The binder in this study covers a patch on a DUF2924 domain-containing protein from Alphaproteobacteria: a short helix, the strand and loop leading into it, and neighbouring loops. Small serine, alanine and glycine residues line the patch, with a histidine, a tryptophan and lysines around them. All structures and outcomes here are computed predictions, and none has been checked by experiment.

Target sequence: MTETCAIAIDFEVHKTIENARRGFSETPNEALRRLLGIDTTRSAKPKPPTGKPWRGKGVALASGTLLRMDYNGVEYTGEISNAAWQVEGRTFHSPSAAAGGIAKTKSAKSVALNGWNYWMVKRPGDSDWRALKDLKA

Starting binder: SMTIEELIERIKELNLKAYNVIMEHKDEIESMSLEELTEKFEELESKLEEMDKYSEDENEAILLFMMYVEEVFNIKLAQQ

Predicted structure:
Amino acid sequence: MTETCAIAIDFEVHKTIENARRGFSETPNEALRRLLGIDTTRSAKPKPPTGKPWRGKGVALASGTLLRMDYNGVEYTGEISNAAWQVEGRTFHSPSAAAGGIAKTKSAKSVALNGWNYWMVKRPGDSDWRALKDLKA
Amino acid sequence: SMTIEELIERIKELNLKAYNVIMEHKDEIESMSLEELTEKFEELESKLEEMDKYSEDENEAILLFMMYVEEVFNIKLAQQ
């Protein structure tokens, strides 16, 4: 039904599109459609939060909040779903459990991390990623 | 995923201190409600916020204990 076409874009544009994606399930094209306002009723539209938010240390992260962290040059991504940290197919219930449960050192060993210092989050409605530690009151 | 017993055995291989703490508190932790387990997560999270005050081995033990509590929580949640 809908034909596609290709366009050449520079590196900065590419990075902006990737930064806007809400996770692996949203394609670059879907992110562009959302940014440009072309079909806000399609599957890329975020549902109203129907699951419980995650809460901790005075911070609330609604279900659907996107999660991202970088450790040793490896990027890890996930989302808050029904009060849980869903990261790369695993489930955790705190930022430090998520960070230490997923991150590996260069020698592929587990490492304890203060997750408040590592996670970036993007809540539904946020315009940009925010450092988790900056959300503390 | 992994059973509680399988997780405890892996923890024993990785960090004997963590294993000993788990076995000392096993009955207590496994009898906790979901609300009590949530409070335990907050307690452990607060320790890792101050991780510079602990050795690397102690921080690993805290993380491994947290992973054990996560599994207990997930099992209880699945029984709802």

The binder meets this surface mainly with its third helix, which holds positions 41 to 49, and its fourth, which holds positions 60 to 74. Every edit is to the binder, and each variant is built on and compared with the current lead, initially the starting design.

## Positions 41 and 45

The variant with lysine in place of Phe41 and aspartate in place of Glu45 is one to drop, predicted to bind far worse. Phe41 rests against target His93, while Glu45 hydrogen-bonds to target Ser94, Ser96 and Trp116. The variant has no reliable docked position, and either edit could be responsible.

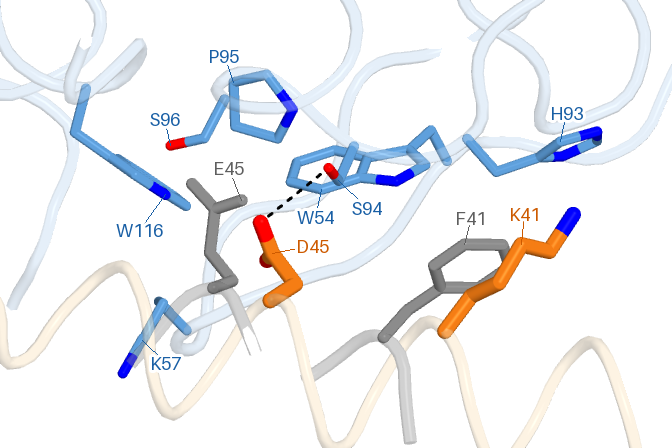
Lys41 and Asp45 near target His93, Ser96 and Trp116, with old side chains gray, new ones orange and target residues blue. Here and below, any dashes link polar atoms that lie close in one sampled model; the text goes by what most predictions agree on, which may be fewer bonds.

## Positions 46 and 67

For tyrosine in place of Ser46 with aspartate in place of Met67, predicted binding is much lower. Ser46 hydrogen-bonds to target Lys57, and Met67 lies against target Ala97. No dependable complex emerges. Putting a charge against alanine's methyl group may be costly, though the bulky tyrosine could also be to blame.

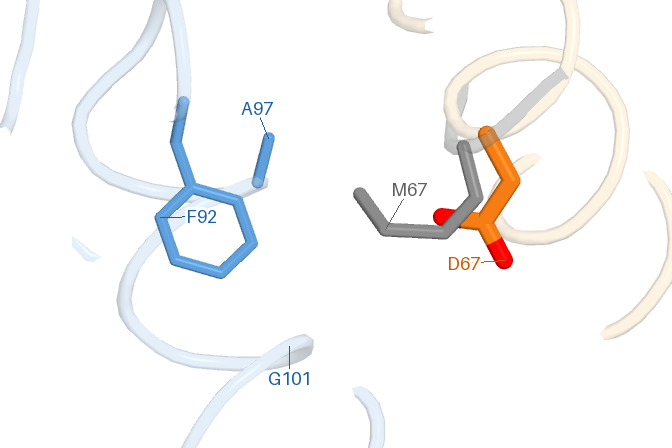
Aspartate in place of Met67, with target Phe92, Ala97 and Gly101.

## Positions 45 and 73

Leucine in place of Glu45, together with glycine in place of Phe73, brings a large predicted loss in complex formation. Leucine cannot make the glutamate's hydrogen bonds. Glycine removes the ring touching target His93 and tends to loosen helices. Either might explain why the binder finds no convincing position.

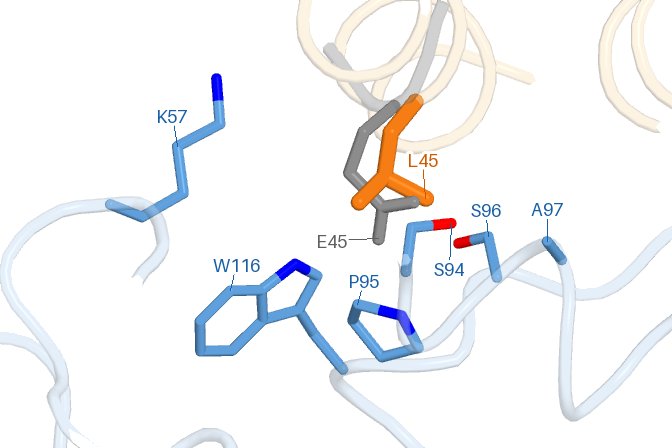
Leu45 overlaid on the lead's pose, near target Ser94, Ser96 and Trp116.

## Position 48

Phenylalanine in place of Leu48 probably leaves the binder holding the target much more tightly, by prediction, and this variant becomes the current lead. Leucine packs only against target Ser96. Phenylalanine keeps that contact, reaches target Ala112 and Asn114, and adds a backbone hydrogen bond with Asn114. The larger, flat side chain seems to bridge the target's helix and adjacent loop, outweighing the loss of binder Ser46's hydrogen bond to target Lys57.

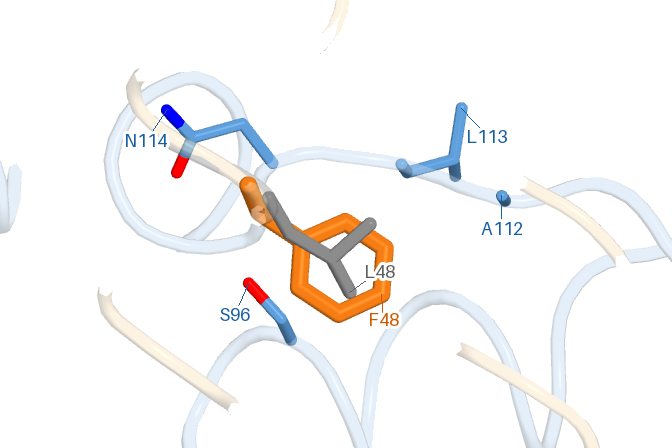
Phenylalanine in place of Leu48, with target Ser96, Ala112 and Asn114.

## Position 60

With aspartate in place of Glu60, predicted affinity is far below that of the current lead. Glu60 only grazes target Ala112, and aspartate keeps its charge, yet the modelled complex becomes unreliable. The contacts do not explain this result.

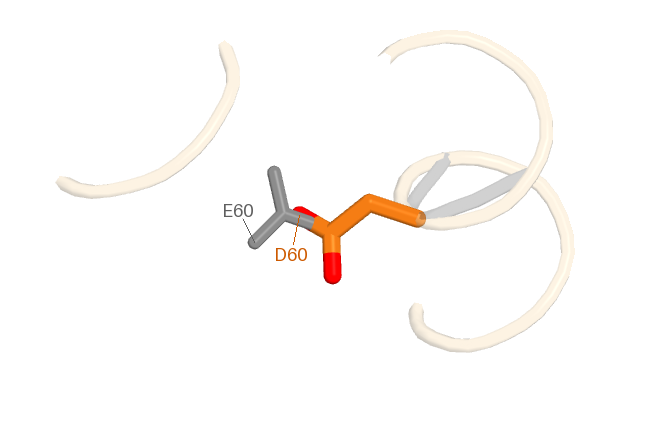
Asp60 overlaid on the lead's pose, with no target residue close enough to draw.

## Position 41

The variant with isoleucine in place of Phe41 is a keeper, predicted to bind better, and takes over as the current lead. Where the ring pressed on target His93, isoleucine merely brushes His93 and Ser94. Meanwhile binder Glu70 gains a hydrogen bond to the backbone of target Ser94, and binder Asn74 gains one to His93. Although some packing is lost elsewhere, the smaller side chain may let the fourth helix settle against this loop.

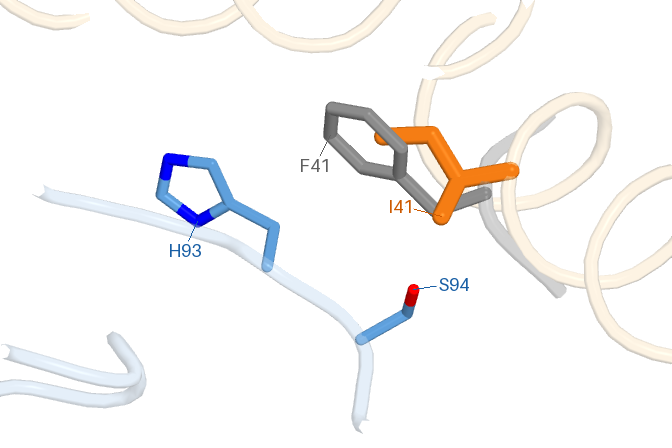
Isoleucine in place of Phe41, beside target His93 and Ser94.

## Positions 41 and 63

For tyrosine in place of Ile41 with phenylalanine in place of Leu63, predicted binding is sharply lower. Ile41 sits lightly by target His93, and Leu63 covers target Gly100 and Ala112. With both enlarged, no trustworthy docking remains. Crowding is plausible, but this pair alone cannot show where.

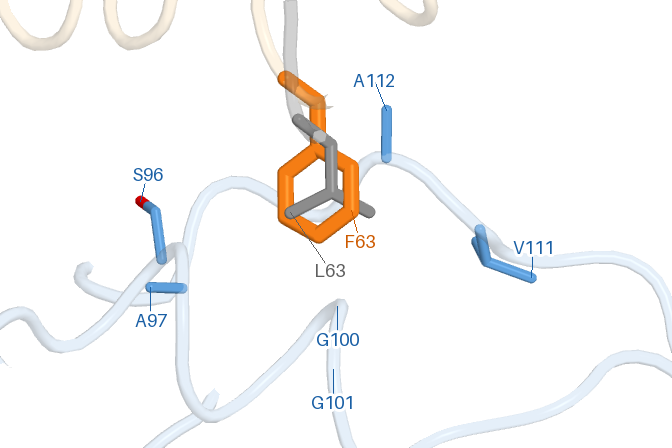
Phenylalanine in place of Leu63, with target Gly100, Gly101 and Ala112.

## Positions 49 and 63

Tyrosine in place of Glu49, combined with phenylalanine in place of Leu63, makes no real difference to predicted complex formation, so the lead stands. Position 49 trades a salt bridge with target Lys57 for packing on Lys57 and Trp116. Phe63 keeps leucine's contacts and adds target Gly101, while binder Glu70 and Asn74 lose their recently gained hydrogen bonds. Since Phe63 can be accommodated, Tyr41 becomes the likelier culprit in the previous variant.

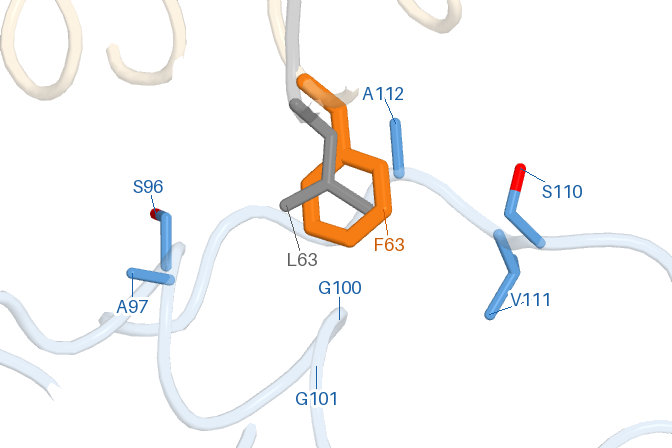
Phenylalanine in place of Leu63, near target Ala97, Gly100, Gly101 and Ala112.

## Position 60 again

Aspartate in place of Glu60, now on the lead carrying Ile41, is expected to leave binding about as tight, and is not kept. Glutamate skims target Ser110 and Ala112, and aspartate skims only Ala112. The same edit fared badly before, so its effect may depend on the rest of the binder, or the earlier prediction may have been fragile.

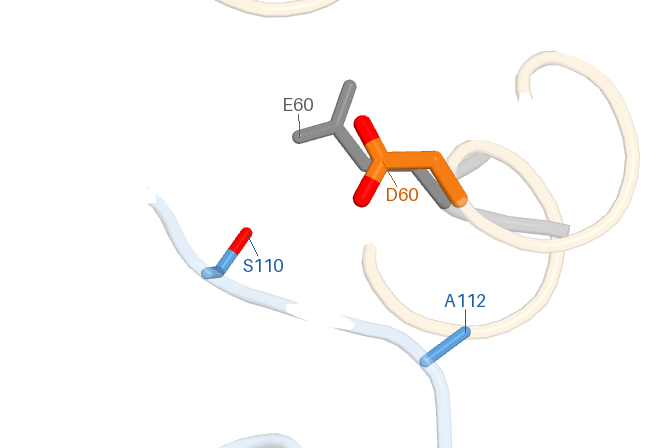
Aspartate in place of Glu60, with target Ser110 and Ala112.

## Position 45

With alanine in place of Glu45, predicted affinity falls far below the current lead's. The glutamate hydrogen-bonds to target Ser94, Ser96 and Trp116, and to the backbone of Ser96. A methyl group can do none of this, and the binder no longer docks convincingly. This lone edit suggests that the carboxylate anchors the interface.

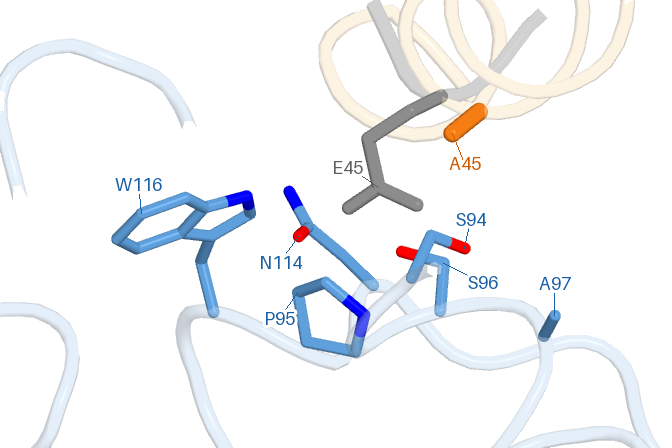
Alanine in place of Glu45, with target Ser94, Pro95, Ser96 and Trp116.

## Position 70

The variant with leucine in place of Glu70 is predicted to bind far worse and is dropped. Glu70 lies against target Phe92 and His93 and hydrogen-bonds to Ser94 and the backbone of His93 and Ser94. Leucine offers bulk without polar atoms, and the complex becomes uncertain. Those exposed backbone groups apparently need a hydrogen-bonding partner.

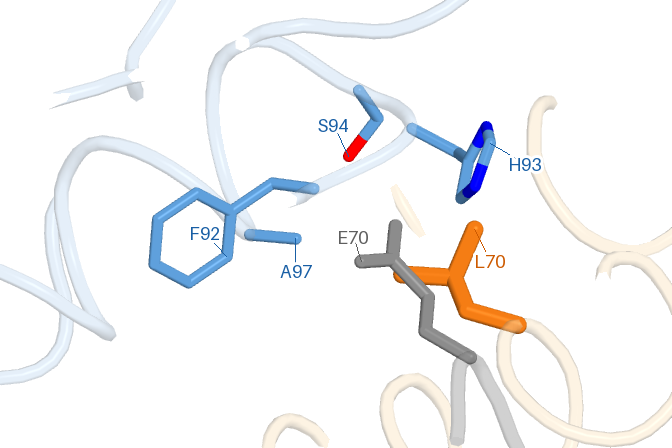
Leucine in place of Glu70, with target Phe92, His93 and Ser94.

## Positions 45 and 46

For arginine in place of Glu45 with threonine in place of Ser46, predicted binding is much lower. Ser46 hardly reaches target Lys57 in this lead, so suspicion falls on arginine, though it is not tested alone. It brings a long, positive hydrogen-bond donor to a site that held an acceptor, and no credible complex results.

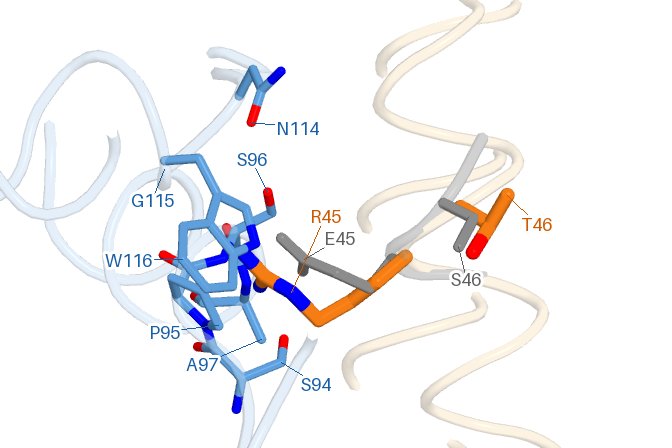
Arg45 and Thr46 overlaid on the lead's pose, with target Ser94, Ser96 and Trp116.

## Positions 45 and 74

Glutamine in place of Glu45, along with alanine in place of Asn74, means a large predicted loss in complex formation. Glutamine keeps glutamate's shape but lacks its charge, and alanine cannot make Asn74's hydrogen bond to target His93. The docking is unresolved. Charge at position 45 may matter, but the second edit clouds that reading.

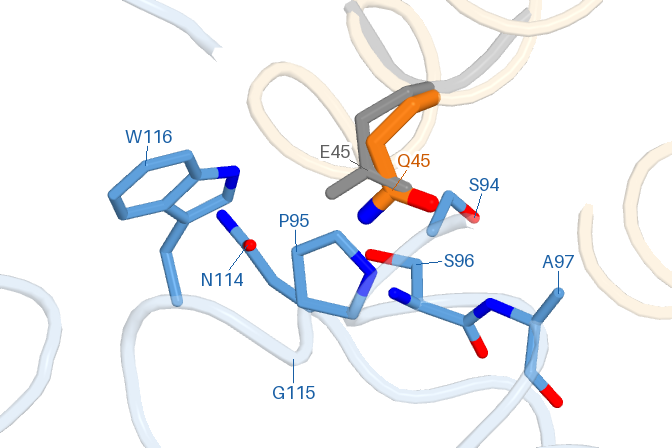
Gln45 overlaid on the lead's pose, near target Ser94, Ser96 and Trp116.

## Position 41 again

Tryptophan in place of Ile41 is expected to leave the binder holding the target far less tightly. Isoleucine makes only glancing contact with target His93 and Ser94, and with tryptophan no stable placement is found. The space seems able to take a phenylalanine, as at the start, but not this larger double ring.

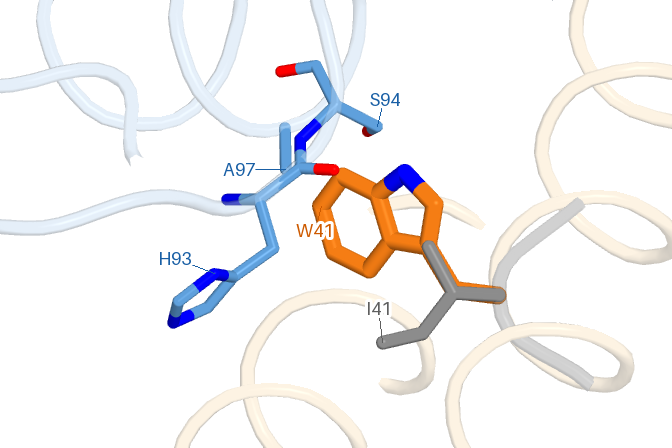
Trp41 overlaid on the lead's pose, beside target His93, Ser94 and Ala97.

## Position 49

With alanine in place of Glu49, predicted affinity is similar to that of the current lead, which stays. The salt bridge to target Lys57 disappears, and alanine only brushes target Asn114. That bridge evidently adds little, perhaps because water competes for charges at the edge of an interface.

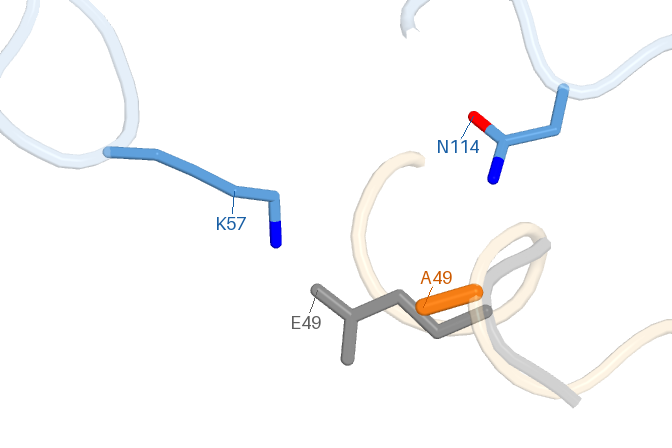
Alanine in place of Glu49, with target Lys57 and Asn114.

## Positions 45 and 63

The variant with aspartate in place of Glu45 and phenylalanine in place of Leu63 is a keeper, predicted to bind better, and becomes the current lead. Asp45 preserves the hydrogen bonds to target Ser94, Ser96 and Trp116. Phe63 spreads over target Gly100, Gly101 and Ala112, where glycines leave room for a flat ring. Binder Glu42 also gains a hydrogen bond to the backbone of target Lys57, and binder Met67 and Glu70 now touch target Ala97.

The shorter acid may draw the helices closer, but neither edit is tested alone, so the credit belongs to the pair. Aspartate's fit here also casts suspicion on Lys41 in the first variant.

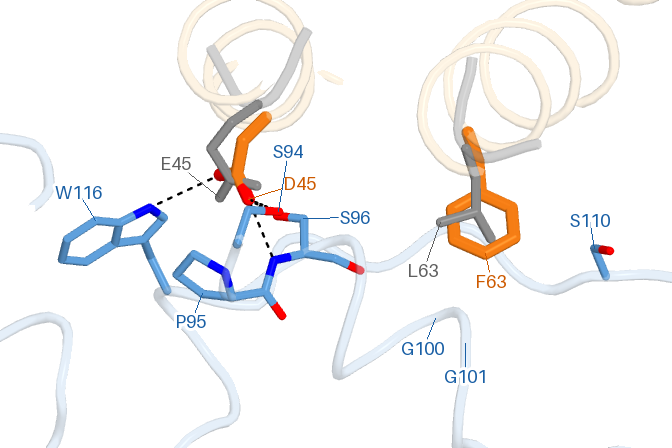
Asp45 and Phe63, with target Ser94, Ser96, Gly100, Gly101 and Trp116.

## Back to position 41

For leucine in place of Ile41, predicted binding is steady, and isoleucine stays. In this lead Ile41 packs against target His93, whereas leucine just grazes His93 and Ser94. Binder Glu70 gains a hydrogen bond to His93 as binder Asn74 loses one. Either medium-sized aliphatic side chain appears to fit.

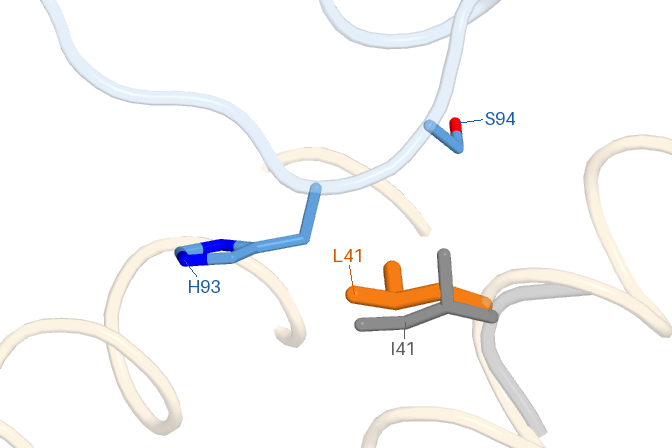
Leucine in place of Ile41, beside target His93 and Ser94.

## Back to position 45

Lysine in place of Asp45 causes a large predicted loss in complex formation. Aspartate accepts hydrogen bonds from target Ser94, Ser96 and Trp116, while lysine's positive tip can only donate them. No reliable complex remains, consistent with a site that needs an acid.

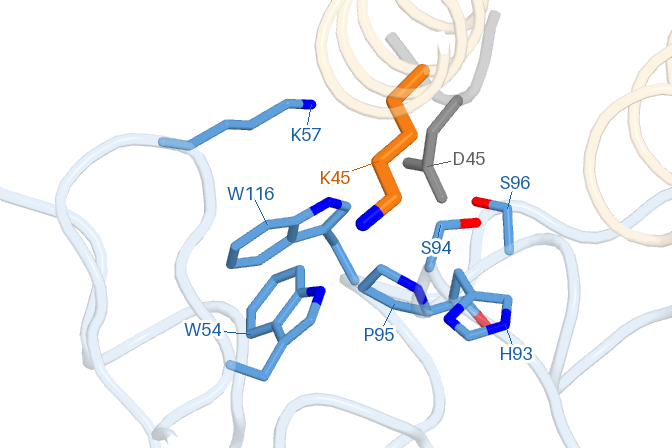
Lys45 overlaid on the lead's pose, near target Ser94, Ser96 and Trp116.

## Back to position 60

Serine in place of Glu60 is expected to leave binding just as tight, and the lead is unchanged. Glutamate only skims target Lys109, and serine makes no lasting contact, so little seems to be at stake here.

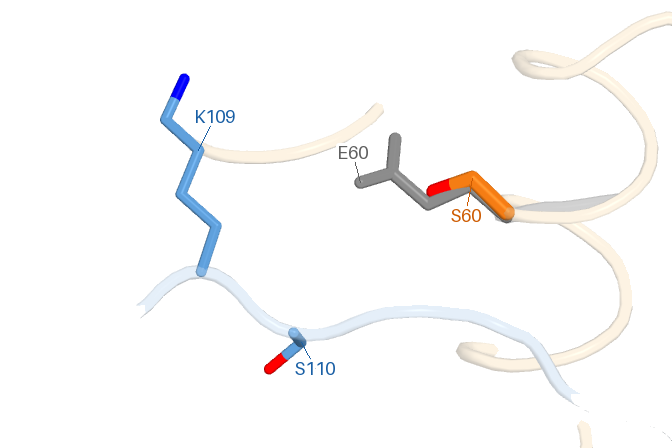
Serine in place of Glu60, with target Lys109 and Ser110.

## What this target wants

The best design carries Ile41, Asp45, Phe48 and Phe63. It has a confidently modelled interface and is predicted to bind far better than the starting design.

Final binder: SMTIEELIERIKELNLKAYNVIMEHKDEIESMSLEELTEKIEELDSKFEEMDKYSEDENEAIFLFMMYVEEVFNIKLAQQ

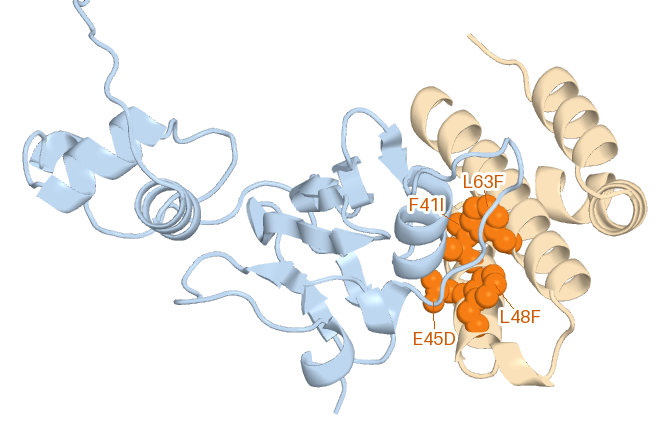
The final complex, with the target pale blue, the binder pale orange and side chains that differ from the start as orange spheres.

The predictions favor two acidic anchors on the binder. Position 45 wants aspartate or glutamate to engage target Ser94, Ser96 and Trp116, and every variant without an acid there fares far worse. Glu70 supplies the other anchor, at the backbone of target His93 and Ser94, where leucine is no substitute.

Around these anchors, the predictions favor hydrophobic side chains of the right size. Phenylalanine at 48 gives the largest single gain, spanning target Ser96 and Asn114. Phenylalanine at 63 suits the target's glycine patch, though its benefit appears only alongside Asp45. Position 41, beside target His93, does best with isoleucine or leucine. Binder Met51, Met66, Met67 and Phe73 complete the packing, but their individual contributions are untested.

Binder position 49 is forgiving, as is 60 in the later leads. What the predictions argue against is removing either anchor's carboxylate, putting a positive charge at 45, or crowding position 41 with tryptophan and probably tyrosine.